# Reshaping an antibody Fv against a SWIM-type domain

Target, a SWIM-type domain-containing protein from Eubacteriales: MLRKLLGKVEAGRFGRALAGLQAGWQWEVRHRVFVARGVELRGKVKYSSKVYSVSISPKGASCSCDDFINRGVLCMHIAFVAMAELSHEAAERSAHRQVQEVRAGQ

Starting Fv: VH: EVKLEESGGGLVQPGGSMKLSCVASRFTLENVWVNWVRQSPEKGLEWVAQIDSEFNDYATHYAESVKGRFTISRDDSKSSVYLQMNNLRAEDTGIYYCTGPPFINWGQGTLVTVSA VL: DIVMTQAAPSVPVTPGESVSISCRSSKSLLYNNRNSYLYWFLQRPGQSPQLLIYRDDTRASGVPDRFSGSGSGTAFTLRISRVEAEDVGVYYCMQELQNPLTFGAGTKLELK

A model of the two together, with the target as the first chain:
């Protein structure tokens, strides 16, 4: 779901979202529920005193920013959330593997 | 400026059929889910139906009061959502709004009157 | 279904005063100590509903900061500071936790 969504993001917005990930924008999760067709996500993107409400689910995506409100596009904030969630998943798998490797090496 | 515009309402007899349209201008519908909400003096605001984006294969959801009688559909290439209403009843009378997520964008509504 | 109850059908107010509008849900709108799934709308005479506050504490674009929401899972309050004449209309709460989406019956704000 998240990778498919990122594949639809316009290149400029994708690049700005990636820059946000590198700059340490905050993704504050207010809802994360795994469902049959993916994940339901809601929360806040915070940076430079700005706060945006973002939602991603199988039914669609939304953001409180002007780019989404005025155009309905997958904005940089929606893309950033997808990136942050994929990074979180990768970090959790790596931490789990490290625990498994320590146990096995004993 | 985003504008949603409902059309297709009017007077119809019980048992009749009607198709409502909702057209979005300057707004990409393909990434969002769309709802029909109706309003009447007796029941106030009442959710009617929802159609999801392509991500969920355009899945549809209906209020129990309209299941089997109403069909929601969309054509993203025309920035349009539709509500086919069959076997209409007096209690279906009301103003029908289409609304986009997260219920920020509402049309002006189209009046459906079901009366003998 | 989740029942949304607005016990007061109308609230009279004098311009410049502050007012609170209450809403209750039949089920907690918290999920794992996360935000309520509550929405507040204003419908002015002859107009479509206008979103004021959604997903507990997000104020919609263009809504003055004298509108604020608070809540505790099943009891919610919309507060309007320094009421103006343009605030007259019917206020609705709505829940988006589960289908069917459900609205309160509305609370009409009237000038004295």
């Amino acid at each position: 779901m998240l990778r498919k969504l990122l594949g639809k993001v316009e290149a400029g917005r994708f690049g700005r979202a990636l820059a946000g990930l590198q700059a340490g924008w905050q993704w504050e999760v207010r809802h994360r529920v795994f469902v049959a067709r993916g994940v339901e996500l809601r929360g806040k993107v915070k940076y430079s005193s700005k706060v945006y409400s973002v939602s991603i689910s199988p039914k669609g995506a939304s953001c409180s920013c002007d780019d989404f409100i005025n155009r309905g596009v997958l904005c940089m904030h929606i893309a950033f959330v997808a990136m942050a969630e994929l990074s979180h998943e990768a970090a959790e798998r790596s931490a789990h593997r490290q625990v498994q490797e320590v146990r096995a090496g004993q | 400026e985003v504008k949603l515009e409902e059309s297709g309402g009017g007077l119809v007899q019980p048992g009749g059929s009607m198709k409502l349209s909702c057209v979005a201008s300057r707004f990409t519908l393909e990434n969002v889910w769309v709802n029909w909400v109706r309003q009447s003096p007796e029941k106030g605001l009442e959710w009617v139906a929802q159609i999801d984006s392509e991500f969920n294969d355009y899945a549809t959801h209906y209020a129990e009061s309209v299941k089997g009688r109403f069909t929601i559909s969309r054509d993203d290439s025309k920035s349009s959502v539709y509500l086919q209403m069959n076997n209409l009843r007096a209690e279906d009378t009301g103003i029908y709004y289409c609304t986009g997520p997260p219920f920020i964008n509402w049309g002006q509504g189209t009046l459906v009157t079901v009366s003998a | 279904d989740i029942v949304m109850t607005q016990a007061a059908p109308s609230v009279p107010v004098t311009p410049g005063e502050s007012v609170s509008i209450s809403c209750r849900s039949s089920k907690s709108l918290l999920y794992n100590n996360r935000n309520s799934y509550l929405y507040w709308f204003l419908q002015r005479p002859g107009q479509s509903p206008q979103l004021l506050i959604y997903r507990d504490d997000t104020r919609a674009s263009g809504v003055p900061d004298r509108f604020s929401g608070s809540g505790s899972g099943t009891a919610f309050t919309l507060r309007i500071s320094r009421v103006e004449a343009e605030d007259v209309g019917v206020y609705y709460c709505m829940q988006e936790l589960q289908n069917p989406l459900t609205f309160g019956a509305g609370t009409k704000l009237e000038l004295k």

Binder residues carry H: or L: for the heavy or light chain, and target residues have no prefix. Numbering is sequential along each chain. All structures and outcomes come from comparing computer predictions, and none is measured.

The heavy chain lies along target Pro58 to Ser62, reaches the helical residues Leu5 and Lys8, and covers a patch from Phe68 to Leu74. The light chain faces a basic strand surface formed by Arg30, His31, Arg42 and Lys44. The starting Fv is the first baseline.

## The heavy-chain loops and their surroundings

The first mutant is H:F27I/H:F55W. In CDR-H1, H:Phe27 rests against Phe68, Ile69, Arg71 and Gly72, while H:Phe55 in CDR-H2 touches Lys4, Leu5 and Lys8. Following these swaps, the binder is predicted to bind more tightly, and it becomes the baseline.

H:Ile27 keeps only Arg71, and neighbouring H:Thr28 picks up Val73. H:Trp55 spreads over Leu5, Lys59, Gly60, Ala61 and Leu74. The larger indole plausibly fills the space between the leucines better, although this pair does not separate the two effects.

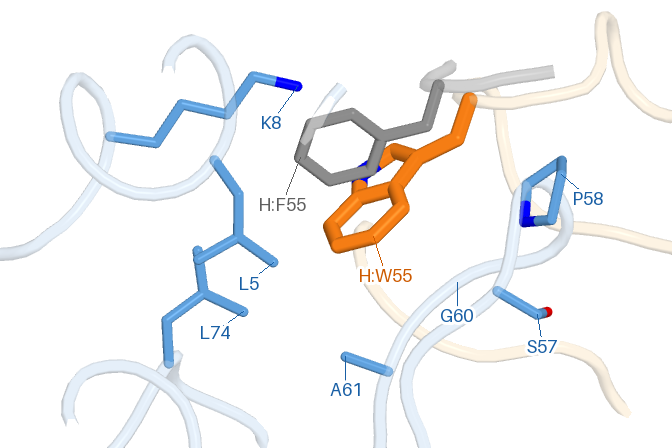
H:F55W beside Leu5, Lys8, Gly60, Ala61 and Leu74, with the old side chain gray, the new one orange and target residues blue. These views use one predicted model apiece and draw its polar contacts as dashes; only those that persist from model to model count as bonds in the text.

H:R26P/L:D56E changes two rim residues: H:Arg26 grazes Asn70 and Arg71, and L:Asp56 just reaches Arg30. Introduced into the binder, the pair gives a lower predicted affinity and is dropped. H:Pro26 only brushes Asn70, and L:Glu56 finds no lasting partner. Proline may constrain the start of CDR-H1, but such faint contacts explain little.

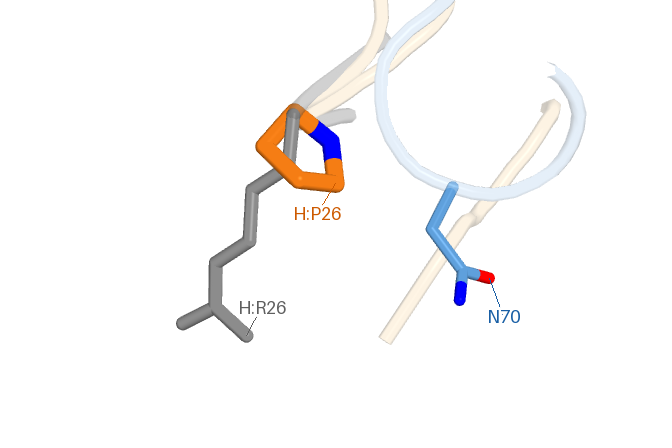
H:R26P next to target Asn70.

In H:P102M/L:Y31N, the CDR-H3 proline starts against Cys63, Ser64 and Ile69. The CDR-L1 tyrosine touches Arg30 and His31 and hydrogen-bonds to the Arg32 backbone. This mutant ends up binding worse in the model. H:Met102 reaches Ser53 and Ser62 but leaves Ile69, and L:Asn31 makes only a hydrogen bond to His31. Methionine may suit this serine-rich surface poorly, and the lost aromatic packing could also matter.

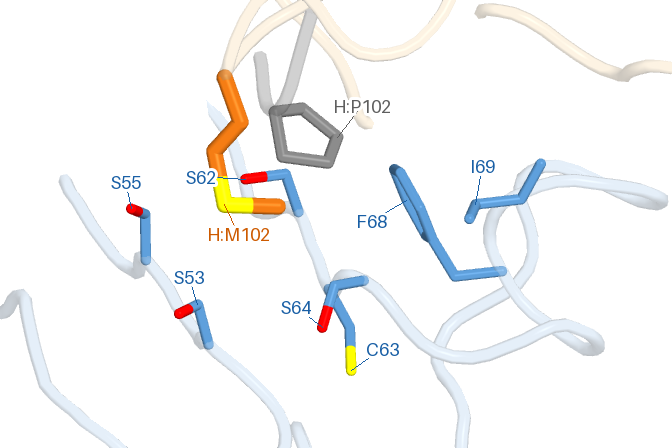
H:P102M among Ser53, Ser62, Cys63, Ser64 and Ile69.

H:I27F/H:T28S alters adjacent CDR-H1 positions. H:Ile27 touches Arg71, while H:Thr28 pairs backbone to backbone with Arg71 and leans on Gly72 and Val73. A quick pass on the prediction: it seems binding-neutral, so the baseline stays. H:Phe27 recovers Phe68, Ile69 and Gly72, while H:Ser28 keeps the backbone bond without threonine's packing. H:Asn105 also loses its bond to the Ile69 backbone, so gains and losses may cancel.

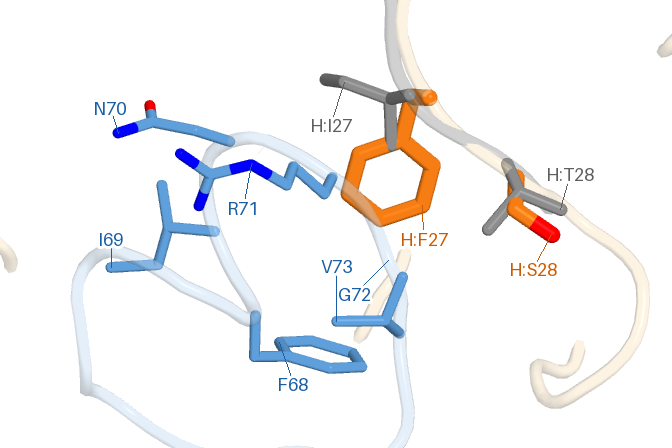
H:I27F/H:T28S along the target stretch from Phe68 to Val73.

H:I27F/L:N99D again replaces the isoleucine on Arg71, along with a CDR-L3 asparagine that has no regular target partner. Following these swaps, the binder is expected to bind about as tightly as the baseline, which is retained. The ring regains its broad footprint and L:Asp99 stays out of contact. Restoring phenylalanine has twice carried no net cost, which points to H:Trp55 as the likelier source of the first gain.

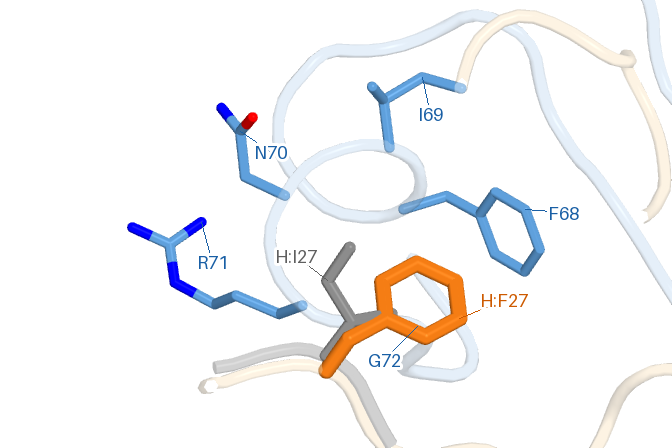
H:I27F near Phe68, Ile69, Arg71 and Gly72.

H:V32I/H:W55F enlarges the valine on Phe68 and shrinks the tryptophan spanning Leu5, Lys59 to Ala61, and Leu74. Together the swaps give a modelled affinity that is compromised. H:Ile32 still touches Phe68, but H:Phe55 shifts toward Lys4, Lys8 and Pro58, giving up Gly60, Ala61 and Leu74. This fits a preference for the indole, though crowding by isoleucine cannot be excluded.

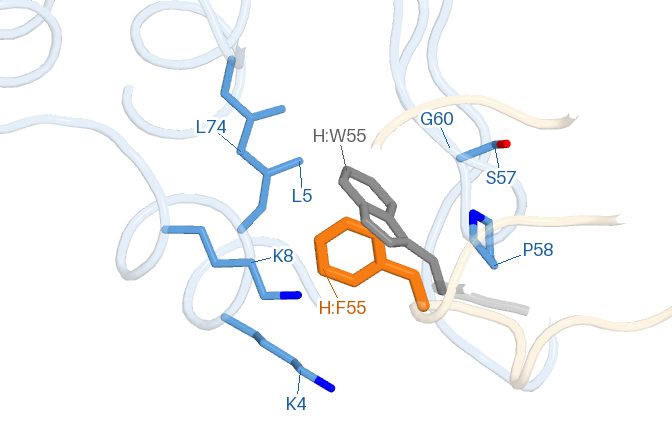
H:W55F with Lys4, Leu5, Lys8, Pro58 and Leu74.

## The central strands and their flanks

In L:N35Q/L:Y54R, the asparagine has no persistent contact, whereas the framework tyrosine lies on Ser53 and hydrogen-bonds to Ser64. As for this pair, the binder ends up with far worse predicted binding. It cannot be placed reliably on the target, so new contacts are unknown. Trading a ring for a positive charge near an already basic surface is a plausible cause.

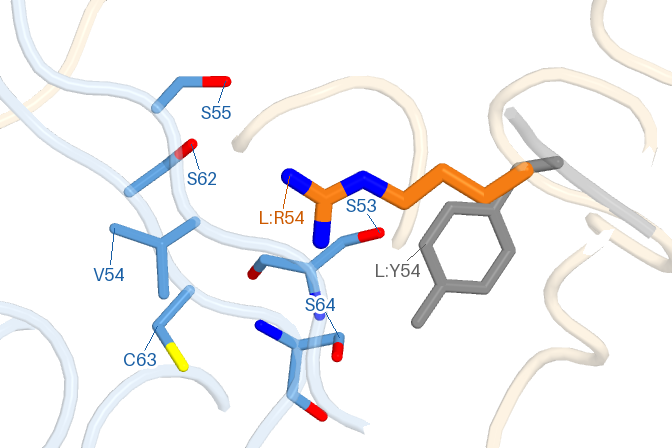
L:Y54R laid onto the earlier design's pose, near Ser53, Ser55, Ser62 and Ser64.

H:P101F/L:Y31R replaces a proline that skims Ser62 and Phe68, and the tyrosine on Arg30, His31 and the Arg32 backbone. On a quick pass, the swaps seem to hurt computed binding. H:Phe101 meets Ser55 and Ser62, L:Arg31 keeps only His31, and H:Trp33 loses Ala61. The bulky ring may disturb nearby packing, and arginine is probably a poor neighbour for Arg30 and Arg32.

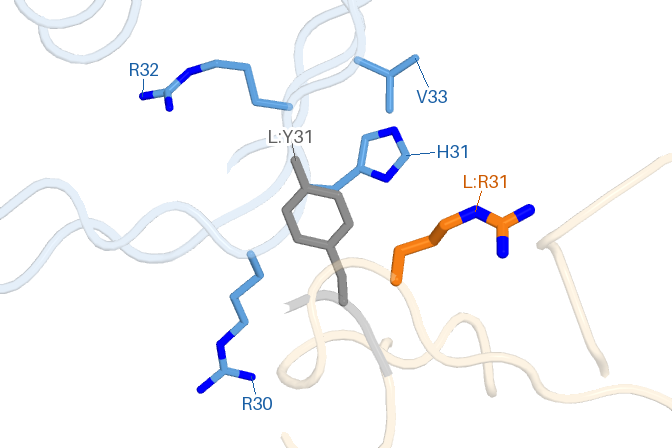
L:Y31R facing Arg30, His31, Arg32 and Val33.

H:I27D/H:N31M returns to CDR-H1. H:Ile27 touches Arg71, and H:Asn31 pairs with the Ala61 backbone, bonds to the Gly72 backbone and rests on Leu74. Following these swaps, the binder is predicted to bind far less tightly, and no dependable arrangement emerges. Methionine cannot reproduce the amide's hydrogen bonding, and aspartate brings charge near a hydrophobic patch. Either could be responsible.

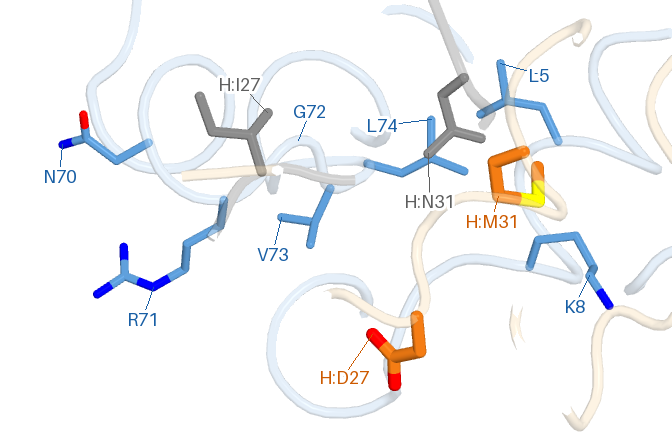
H:I27D/H:N31M with Leu5, Arg71, Gly72 and Leu74.

H:W55F/L:T58I changes the tryptophan between Leu5 and Leu74 and a CDR-L2 threonine that hydrogen-bonds to Lys44. Introduced together, they give a predicted affinity that is severely compromised. H:Phe55 retreats to Lys4, Leu5 and Lys8, while L:Ile58 touches Lys44 and Ser53 with no hydroxyl to offer. The drop exceeds that of the earlier H:W55F mutant, suggesting that the polar contact matters too.

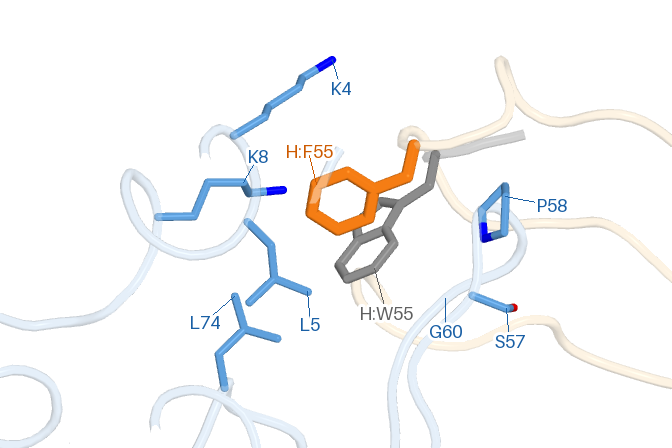
H:W55F beside Lys4, Leu5, Lys8, Gly60 and Leu74.

H:P102D/L:N35A replaces the proline on Cys63, Ser64 and Ile69, and trims the unengaged CDR-L1 asparagine. With this pair, the binder ends up binding better in the model, and both swaps enter the baseline.

H:Asp102 hydrogen-bonds to Ser62, and L:Ala35 lightly brushes Arg30. Elsewhere, H:Pro101 settles on Phe68 and L:Glu96 gains a salt bridge to Lys59, although L:Tyr31 lets go of Arg30 and Arg32. A short hydrogen-bond acceptor likely suits the serines better than proline or methionine, but the alanine may share the credit.

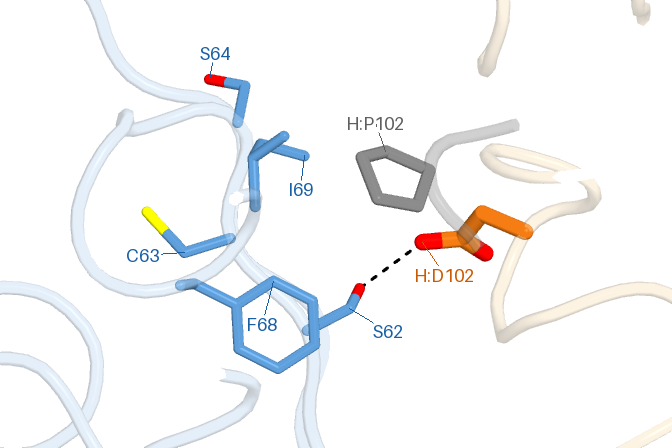
H:P102D beside Ser62, Cys63, Ser64, Phe68 and Ile69.

## CDR-H1 and CDR-L1 across the site

H:T28S/L:S36T removes a methyl group from one loop and adds one to another. H:Thr28 bonds to the Arg71 backbone and touches Gly72 and Val73, and the backbone of L:Ser36 bonds to Arg42. A quick pass: this seems to hurt predicted binding badly, leaving no trustworthy complex. H:T28S was tolerated earlier, so suspicion falls on the branched L:Thr36 distorting its loop.

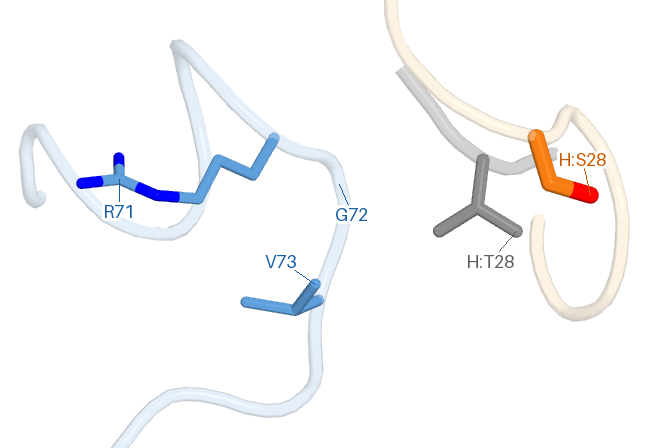
H:T28S superimposed on the earlier design's pose, with Arg71, Gly72 and Val73.

H:T28S/L:Y37Q changes the same threonine, plus a tyrosine that hydrogen-bonds to His31 and lies against both His31 and Arg42. Following these swaps, the binder is expected to bind less tightly. H:Ser28 keeps only the backbone bond, and L:Gln37 bonds to Arg42 but leaves His31. Thinner packing in both loops may outweigh the new polar contacts.

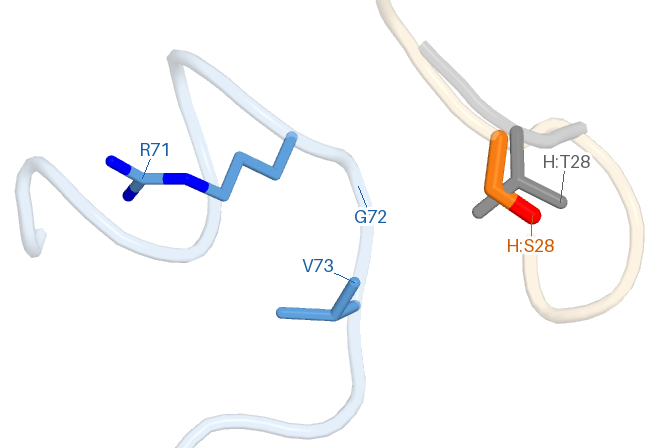
H:T28S alongside Arg71, Gly72 and Val73.

H:I27F/L:Y37Q replaces that tyrosine again, now with the isoleucine resting on Arg71 and Gly72. The combination gives a computed affinity that is roughly conserved, and it is not carried forward. L:Gln37 again bonds to Arg42, while H:Phe27 adds Phe68 and Ile69, and H:Ile104 also reaches Phe68. Fuller hydrophobic packing here may offset the missing tyrosine.

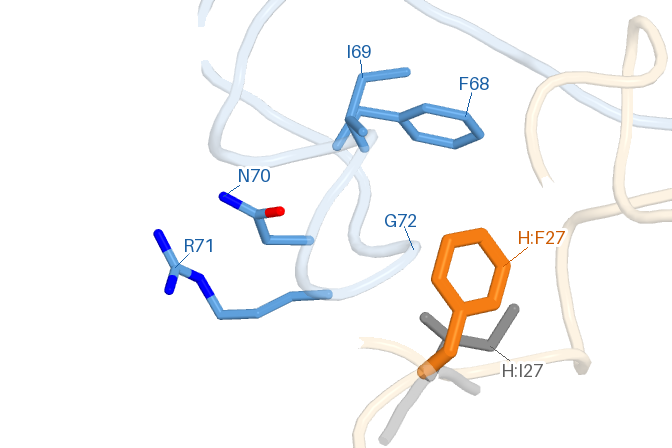
H:I27F against the target segment from Phe68 to Gly72.

H:N31L/H:P101G swaps the asparagine on Ala61 and Leu74 and the proline on Phe68. As for this mutant, it ends up binding far worse in the prediction, with its position too uncertain to read contacts. Glycine may loosen CDR-H3. Both mutants with a hydrophobic replacement for H:Asn31 also fare very poorly, though neither isolates it.

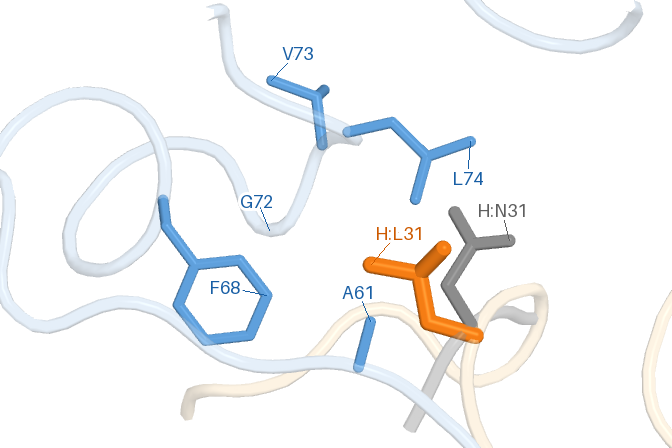
H:N31L among Ala61, Phe68, Gly72 and Leu74.

L:Y31S/L:Y39N exchanges two CDR-L1 tyrosines, the first touching Val33 and the second only grazing Arg42. On a quick pass, the pair seems to hurt modelled binding greatly, and no convincing placement is found. These modest contacts do not explain so large a loss. The rings may help hold the binder's loops in shape.

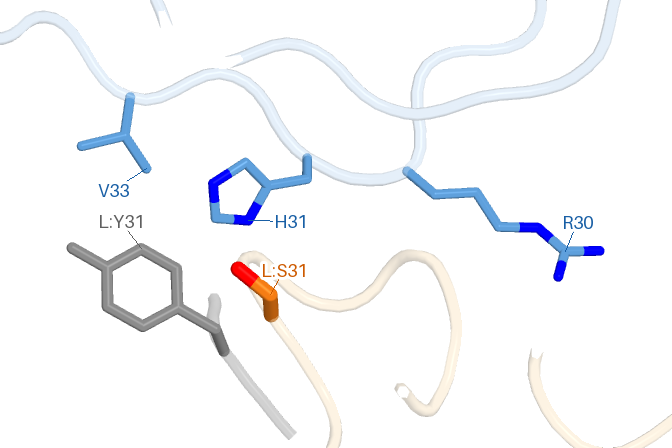
L:Y31S overlaid on the earlier design's pose, near Arg30, His31 and Val33.

In L:R34Q/L:Y54H, the arginine starts against Arg30 and the tyrosine now only skims Cys63 and Ser64. Following these swaps, the binder is predicted to bind less tightly. L:Gln34 keeps Arg30 and bonds to the His31 backbone, and L:His54 stays marginal. However, L:Asp57 loses its salt bridges to Arg30 and Lys44, and L:Arg55 its bond to Ser53. The cost probably comes indirectly through CDR-L2.

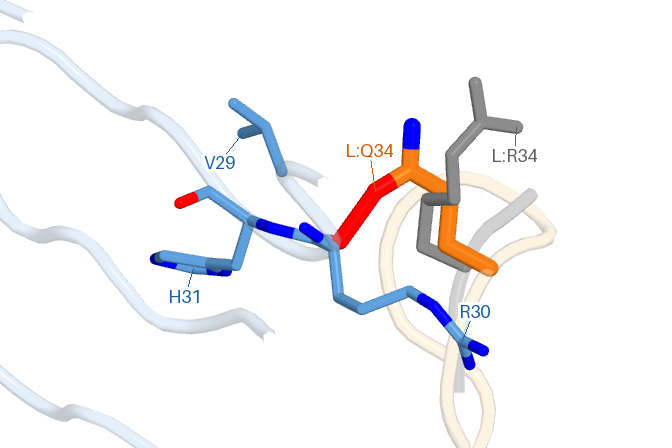
L:R34Q beside Val29, Arg30 and His31.

H:I27F/H:T28S recurs, now with H:Asp102 and L:Ala35 in place. H:Ile27 touches Arg71 and Gly72, and H:Thr28 contacts Arg71, Gly72 and Val73. Introduced into this binder, the pair gives an improved predicted affinity and is kept.

H:Phe27 adds Phe68 and Ile69, H:Ser28 preserves the Arg71 backbone bond, and H:Ile104 gains Phe68. The same swaps were neutral on the earlier baseline, so their value depends on context. Possibly the altered CDR-H3 lets both loops close around Phe68.

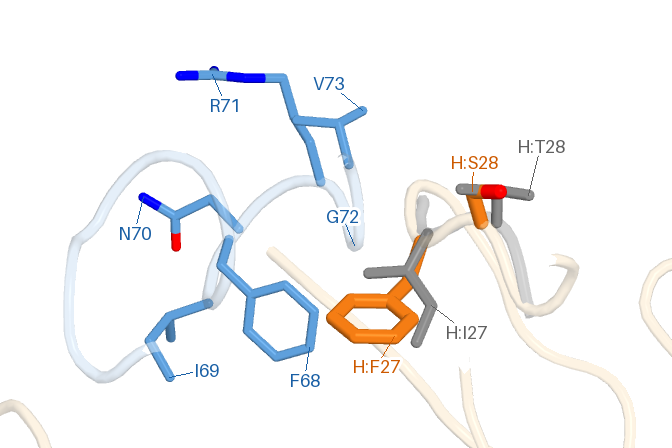
H:I27F/H:T28S with Phe68, Ile69, Arg71, Gly72 and Val73.

## The whole interface

This last mutant is the best design, with far better predicted binding than the starting Fv. Its net swaps are H:T28S/H:F55W/H:P102D/L:N35A.

Final Fv: VH: EVKLEESGGGLVQPGGSMKLSCVASRFSLENVWVNWVRQSPEKGLEWVAQIDSEWNDYATHYAESVKGRFTISRDDSKSSVYLQMNNLRAEDTGIYYCTGPDFINWGQGTLVTVSA VL: DIVMTQAAPSVPVTPGESVSISCRSSKSLLYNNRASYLYWFLQRPGQSPQLLIYRDDTRASGVPDRFSGSGSGTAFTLRISRVEAEDVGVYYCMQELQNPLTFGAGTKLELK

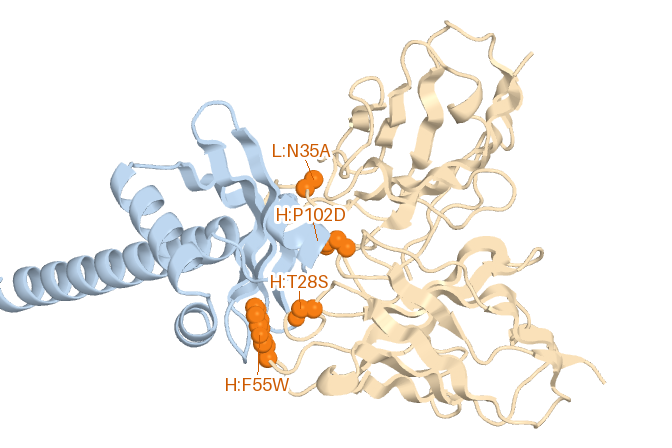
The final complex, with the target pale blue, the binder pale orange and side chains that differ from the start as orange spheres.

The predictions favor aromatic cover on two hydrophobic patches: H:Trp55 between Leu5 and Leu74, and H:Phe27 on Phe68 and Ile69, supported by H:Val32, H:Pro101 and H:Ile104. Between these patches, they favor compact polar residues. H:Ser28, H:Asn31, H:Ser53 and H:Asn56 pair with the target's backbone, and H:Asp102 meets Ser62 in designs that also carry the small L:Ala35.

On the basic surface, the favored design offers acids and hydroxyls: L:Asp57 for Arg30 and Lys44, L:Glu96 for Arg42 and Lys59, H:Asp57 for Arg37, L:Thr58 for Lys44 and Ser53, and L:Tyr37 for His31.

Because every mutant carries two swaps, warnings about single positions remain inferences. The predictions lean against hydrophobic replacements for H:Asn31 or L:Thr58, new arginines facing the target's strands, replacing H:Pro101, branching at L:Ser36, and giving up the rings of L:Tyr31 or L:Tyr54.